Interviewer: The target is a glyoxalase-like domain-containing protein from Caenispirillum: MHVLKSWVRVFCDTKAAEDVIDFYRGLTGGELTLSYGYKERRVRMAGISSPNLSVMVVAGDAAARKPFESVRLTLEVDDLAAVEKAFTYIGGEVLERAEGALFVRHPDGTLAEYVRHGGSAKAAVPAAAADQDGGGAS

The starting binder is a nanobody, numbered sequentially along its chain: DVQLQASGGGSVQAGGSLRLSCVASQNVDTFYSVGWYRQVPGSQRERVALIDEVGTDYAGSVEGRFTISRDNAKNSIYLQMNNLKPEDSAVYYCRALGRRAYWGQGTQVTVSS

Predicted starting complex, target first:
């Protein structure tokens, strides 16, 4: 099990997403390398990768994105099943499972989205409403 | 590199309709988003309509009158413009956001009163 990449999350309205993506591409010199969404939650993710700063733009109307705003990290991993197994030893609480993603509380209370590496992640549609996160793919 | 070719502009009387087309050199479902922008000389480009995996979004000035759609089999994006008004006159551009932002050539829409 390896964490391959991490993204700092930033949040914006859907209408602002392309401008925010353009800003971080310009700031970092990076490219949009990861794209997915939580369709029923109407939230869209765009990962801009660069060597020194990688940014996950989380776009949705204010109400739609609010549950996602408590999630501080997006972590790309090589194997979601291995990550979940490792939690029995290192700690970590899976809050929700989605296709290609896990939403996890770390032992320090940090909330994180884990996504499978593949370059073509599609987020699953969340199975149930939670106080936080949307999880899900279609 | 990604190529976008926009067409379908023209002149129409107020209240009329036009359909813009944009053909991409690759499947349009591979982009984060695709959309239409417009620009009047001397002004900034404004976003008119956007479509991505989770839905569509429209500028308030066109909501209810314009409809964006895509046809993945034809690598195409469309903008159906109904009930056109003189203030809709502009050069219209399609945009696709992939690894970078890609822009089509403009197509002129002119709405006469």
């Amino acid at each position: 099990m390896h964490v391959l990449k991490s993204w700092v999350r930033v949040f914006c309205d859907t209408k602002a997403a392309e401008d925010v993506i353009d800003f971080y591409r310009g700031l970092t010199g990076g490219e949009l390398t990861l794209s997915y969404g939580y369709k029923e939650r109407r939230v869209r993710m765009a990962g801009i990768s660069s060597p020194n700063l990688s940014v996950m733009v989380v776009a949705g109307d204010a109400a739609a994105r609010k549950p996602f705003e408590s999630v501080r990290l997006t972590l790309e991993v090589d194997d979601l099943a291995a990550v979940e197994k490792a939690f029995t030893y290192i700690g970590g609480e899976v809050l929700e499972r989605a296709e290609g993603a896990l939403f996890v509380r770390h032992p320090d209370g940090t909330l994180a989205e884990y996504v499978r590496h593949g370059g073509s992640a599609k987020a699953a549609v969340p199975a149930a409403a939670a106080d936080q996160d949307g999880g899900g793919a279609s | 590199d990604v190529q976008l070719q926009a067409s379908g502009g023209g002149s129409v009387q107020a209240g009329g309709s036009l359909r813009l087309s944009c053909v991409a050199s690759q499947n349009v479902d591979t982009f984060y988003s695709v959309g239409w922008y417009r620009q009047v000389p001397g002004s900034q480009r404004e976003r008119v309509a956007l479509i991505d995996e989770v839905g569509t979004d429209y500028a308030g000035s066109v909501e209810g009158r314009f409809t964006i759609s895509r046809d993945n089999a034809k690598n195409s994006i469309y903008l159906q413009m109904n009930n056109l008004k003189p203030e809709d006159s502009a050069v219209y551009y399609c945009r696709a956001l992939g690894r970078r932002a890609y822009w089509g050539q403009g197509t002129q829409v002119t709405v006469s009163s």

Where do they meet?

Designer: On a helix and neighboring strands. The binder's Y32, in CDR1, lies against the target's I21, L32, R44 and A46. Its S33, Y37, R47 and R95 make polar contacts with the target's E18, while R99 and R100, in CDR3, pair with the target's E31. Every structure and effect on binding here is predicted, not measured.

Interviewer: Would the first step, Y32M with G98V, help or hurt?

Designer: Hurt, by prediction. Methionine replaces that well-packed ring, and valine adds bulk to CDR3 beside the target's L32. No reliable pose emerges, so the new contacts are unknown.

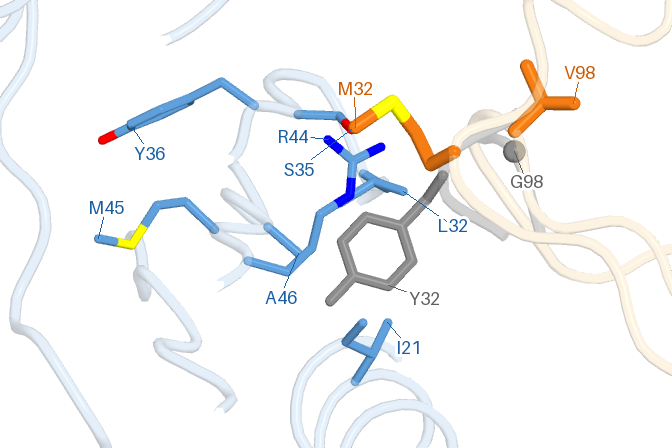
Y32M and G98V on the earlier pose near the target's I21, L32 and R44, with old side chains gray, new ones orange and target residues blue. These views use one predicted model apiece and draw its polar contacts as dashes; the text follows the consensus of the predictions, so the two can differ.

Interviewer: Could Y32M with E53W cost the binder some grip?

Designer: Yes, the predicted grip loosens. Besides losing the ring, it gives up the CDR2 glutamate's salt bridges to the target's R44 and K122. The pose is uncertain, and either mutation could be responsible.

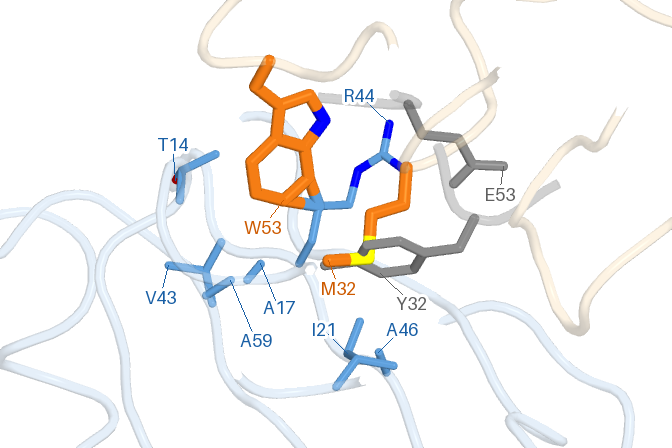
Y32M and E53W near the target's I21, R44 and A46.

Interviewer: Should L50I, D52N and G98P together count as a gain?

Designer: No, they are expected to lose binding. In CDR2, L50 rests on the target's E18 and D52 grazes its R44. Proline might constrain CDR3, but there is no dependable pose to check.

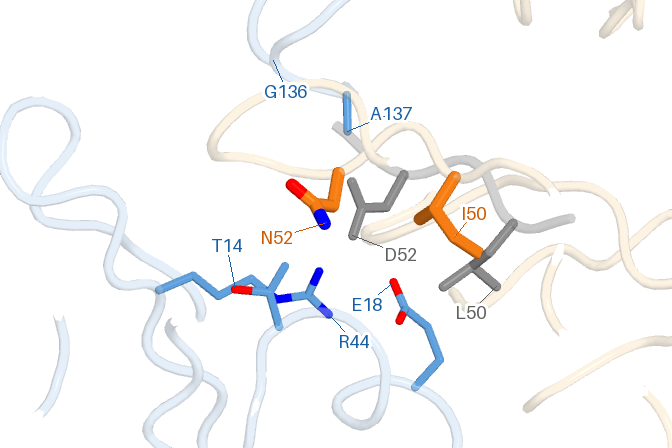
D52N and L50I near the target's E18 and R44.

Interviewer: Would V54I with R99L help or hurt?

Designer: Hurt, in the model, leaving the placement unclear. Isoleucine enlarges a CDR2 residue lying against the target's R42 and R44, and leucine cannot reproduce R99's salt bridge to the target's E31.

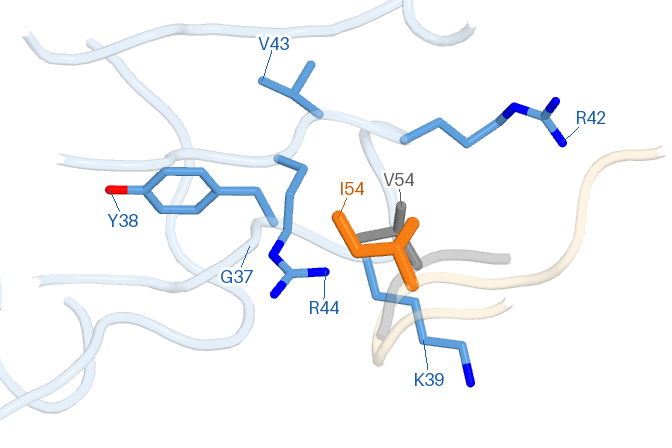
V54I near the target's K39, R42 and R44.

Interviewer: Could E53N with R99S weaken the hold?

Designer: Yes, the computed hold weakens, with no settled pose. Both mutations remove charges, one paired with the target's R44 and K122, the other with its E31.

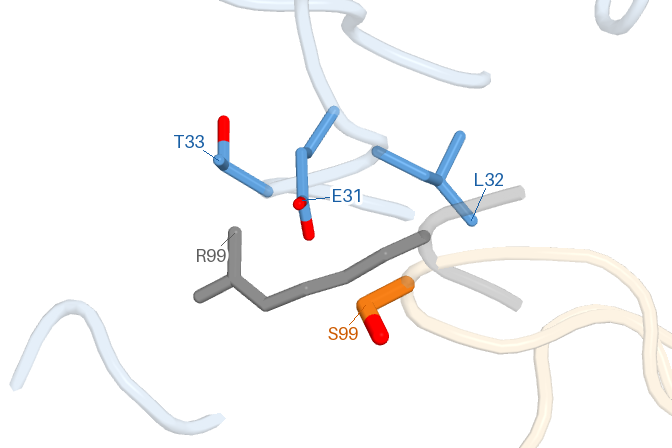
R99S near the target's E31, L32 and T33.

Interviewer: Is the combination of D52Y, L97K and R99Y a gain?

Designer: No, a predicted loss. It adds bulk near the target's R44, puts a charge where CDR3's L97 touches the target's E18 and I21, and again removes R99's salt bridge. Without a trustworthy pose, I can't separate those effects.

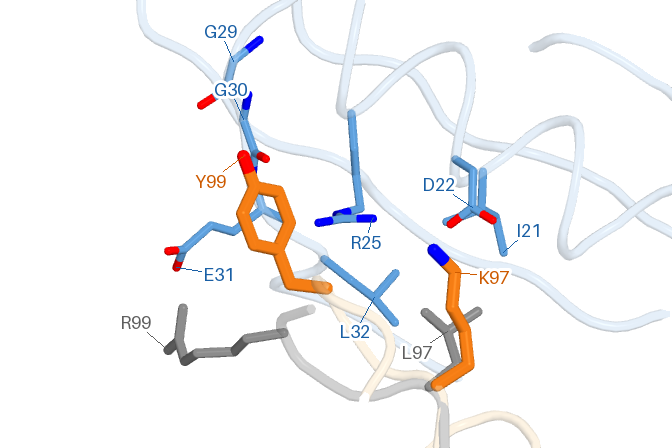
R99Y and L97K on the earlier pose near the target's I21, D22 and E31.

Interviewer: Would Y32H with D57G help or hurt?

Designer: Hurt, the prediction says, and the pose is unresolved. Histidine is smaller and more polar than tyrosine, perhaps a poor match for the target's I21 and L32. Glycine removes a CDR2 side chain resting on the target's K15.

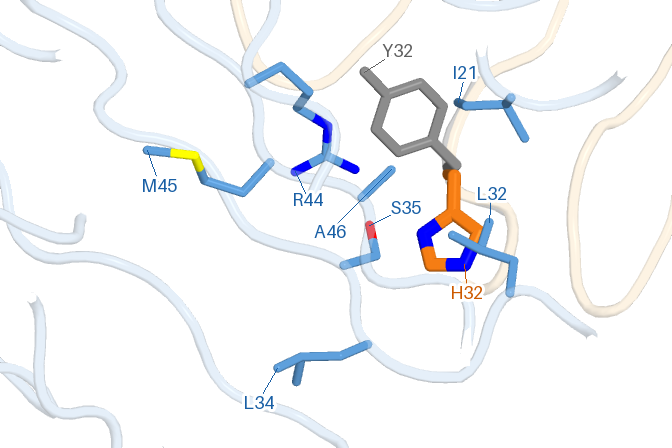
Y32H on the earlier pose near the target's I21, L32 and A46.

Interviewer: Could Y58G with R95L cost some grip?

Designer: Yes, the modelled grip slips, without a clear pose. Y58 in CDR2 has no steady target contact, but R95 in CDR3 bridges the target's E18 and D22, which leucine cannot do.

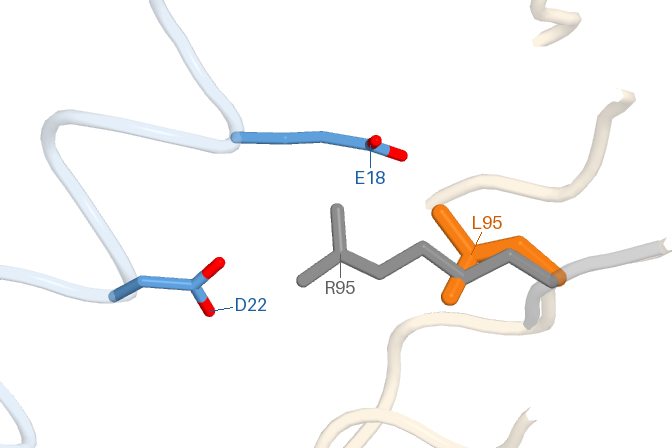
R95L on the earlier pose near the target's E18 and D22.

Interviewer: Does S33N with L97D gain binding?

Designer: No, predicted binding falls. S33 hydrogen-bonds to the target's E18, and aspartate at 97 would bring negative charge near that same acid. Repulsion is plausible, though no firm pose confirms it.

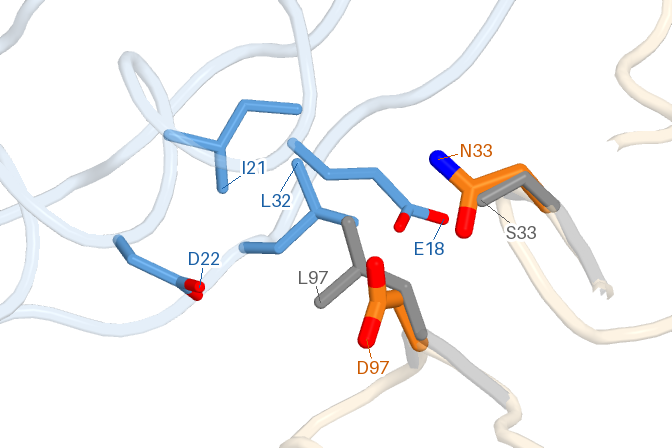
L97D and S33N on the earlier pose near the target's E18, I21 and D22.

Interviewer: Would L97N with A101S help or hurt?

Designer: Help, by a large predicted margin, making this the current lead. N97 gives up leucine's contact with the target's I21 but hydrogen-bonds to its E18 and R25. A neutral amide can both donate and accept, which may suit these opposite charges. S101, also in CDR3, only brushes R25. The pose shifts: the binder's G98 backbone bonds to R25, and its framework R47 settles against E18 while Y37 loses its bond there. Neither mutation is tested alone.

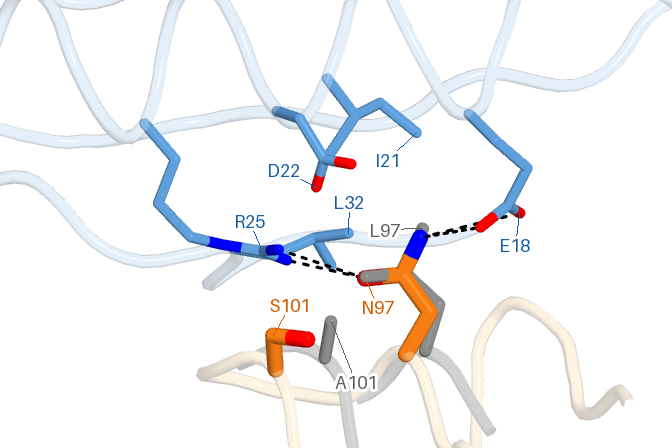
L97N and A101S near the target's E18, D22 and R25.

Interviewer: Could Y32F with G55W loosen that lead's grip?

Designer: No, the predicted grip tightens, and both join the current lead. F32 keeps tyrosine's contacts, suggesting the hydroxyl is dispensable. In CDR2, where glycine made no steady contact, W55 spreads across the target's T14, R42, R44 and A59. That added surface may explain the gain, although the mutations come together. As the pose adjusts, the binder's V54 gains a backbone bond to the target's R42, and R47 stops resting against the target's E18.

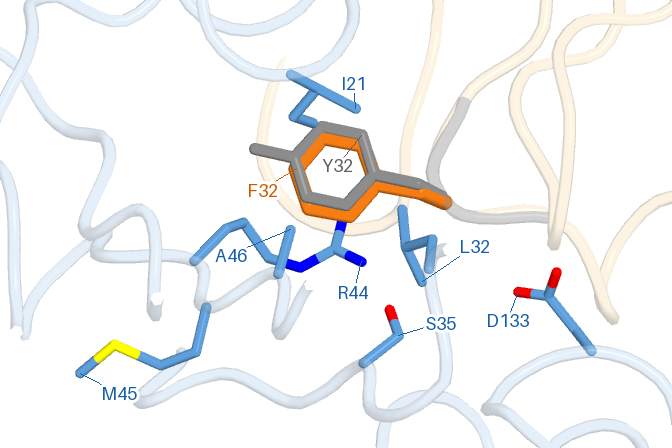
Y32F, with the old binder laid onto the new pose, near the target's I21, L32 and R44.

Interviewer: Should E53D with R100P be considered a gain?

Designer: No, predicted binding drops sharply. E53 by now only skims the target's K39 and R44. D53 forms a salt bridge with R44, and the binder's D52 nestles there too. But proline loses R100's contact and salt bridge with the target's E31, and the binder's D57 leaves the target's K15. I suspect the proline.

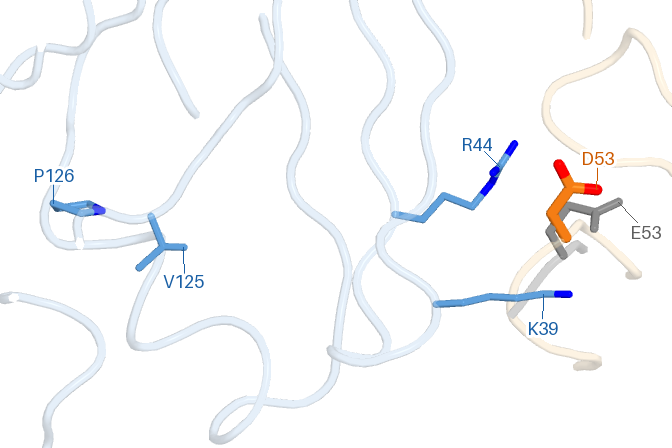
E53D near the target's K39 and R44.

Interviewer: Would D29G, D52N and E53D help or hurt?

Designer: Help, by prediction, and the current lead takes all three. The contacts don't explain why. Position 29 in CDR1 has no steady contact either way, and D53 only skims the target. N52 trades aspartate's salt bridge with the target's R44 for simple packing, and the shifted pose loses V54's backbone bond. E53D's presence here does add suspicion against R100P.

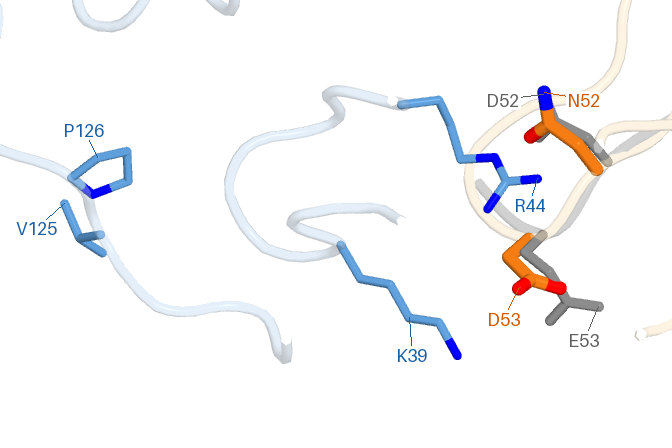
E53D and D52N near the target's K39 and R44.

Interviewer: Could S33D with N97R cost some grip?

Designer: Yes, a great deal in the model, and no credible pose remains. Both original residues hydrogen-bond to the target's E18. Aspartate may repel it, while arginine may crowd the site or repel the target's R25.

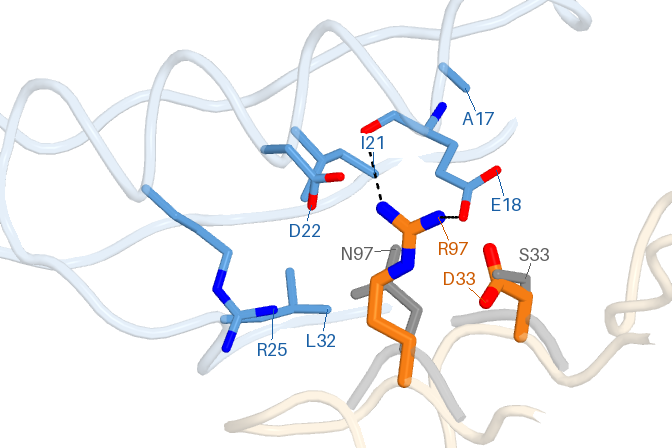
N97R and S33D near the target's E18, D22 and R25.

Interviewer: Are G98S, R99L and S101E a gain together?

Designer: No, a large predicted loss, with the pose undetermined. Leucine removes the salt bridge to the target's E31. Serine might disturb G98's backbone bond to the target's R25, and glutamate adds charge where S101 brushes that arginine.

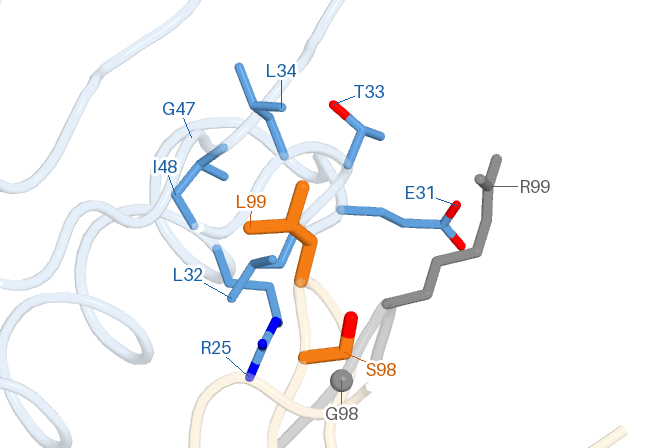
R99L and G98S on the earlier pose near the target's R25, E31 and L32.

Interviewer: Would F32V with R99E help or hurt?

Designer: Hurt badly, by prediction. Valine still reaches the target's L32 and A46 but loses phenylalanine's packing against I21, R44 and M45. E99 puts negative charge beside the target's E31. Both positions keep their backbone hydrogen bonds, which suggests the side chains matter.

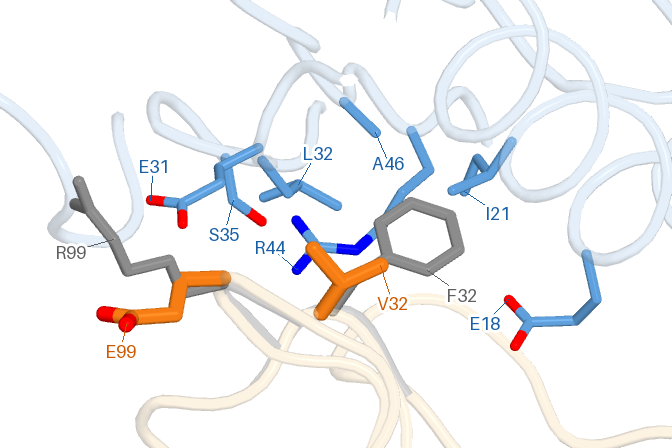
F32V and R99E near the target's I21, E31, L32 and R44.

Interviewer: Which design comes out best?

Designer: The one carrying D29G, Y32F, D52N, E53D, G55W, L97N and A101S: DVQLQASGGGSVQAGGSLRLSCVASQNVGTFFSVGWYRQVPGSQRERVALINDVWTDYAGSVEGRFTISRDNAKNSIYLQMNNLKPEDSAVYYCRANGRRSYWGQGTQVTVSS

Its predicted binding is far better than the start's, with moderate confidence in the interface.

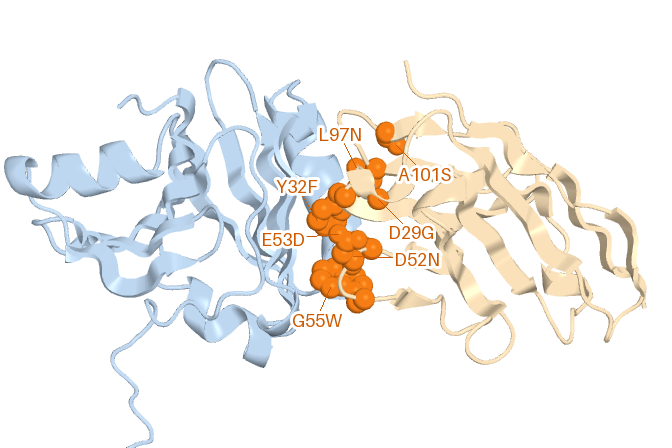
The final complex, with the target pale blue, the binder pale orange and the side chains that differ from the start as orange spheres.

Interviewer: So what does this target want from a binder?

Designer: The predictions favor phenylalanine or tyrosine at binder position 32, covering the target's I21, L32 and A46, and tryptophan at 55 against its T14, R44 and A59. Around the target's helix, they favor serine at 33 for E18, arginine at 95 for E18 and D22, and neutral asparagine at 97 between E18 and R25. They also favor glycine at 98 and arginines at 99 and 100 beside the target's E31.

They argue against shrinking the ring at 32, charging position 97, replacing those arginines, or adding acids near the target's E18 and E31. Since the mutations always come in groups, each preference remains an inference.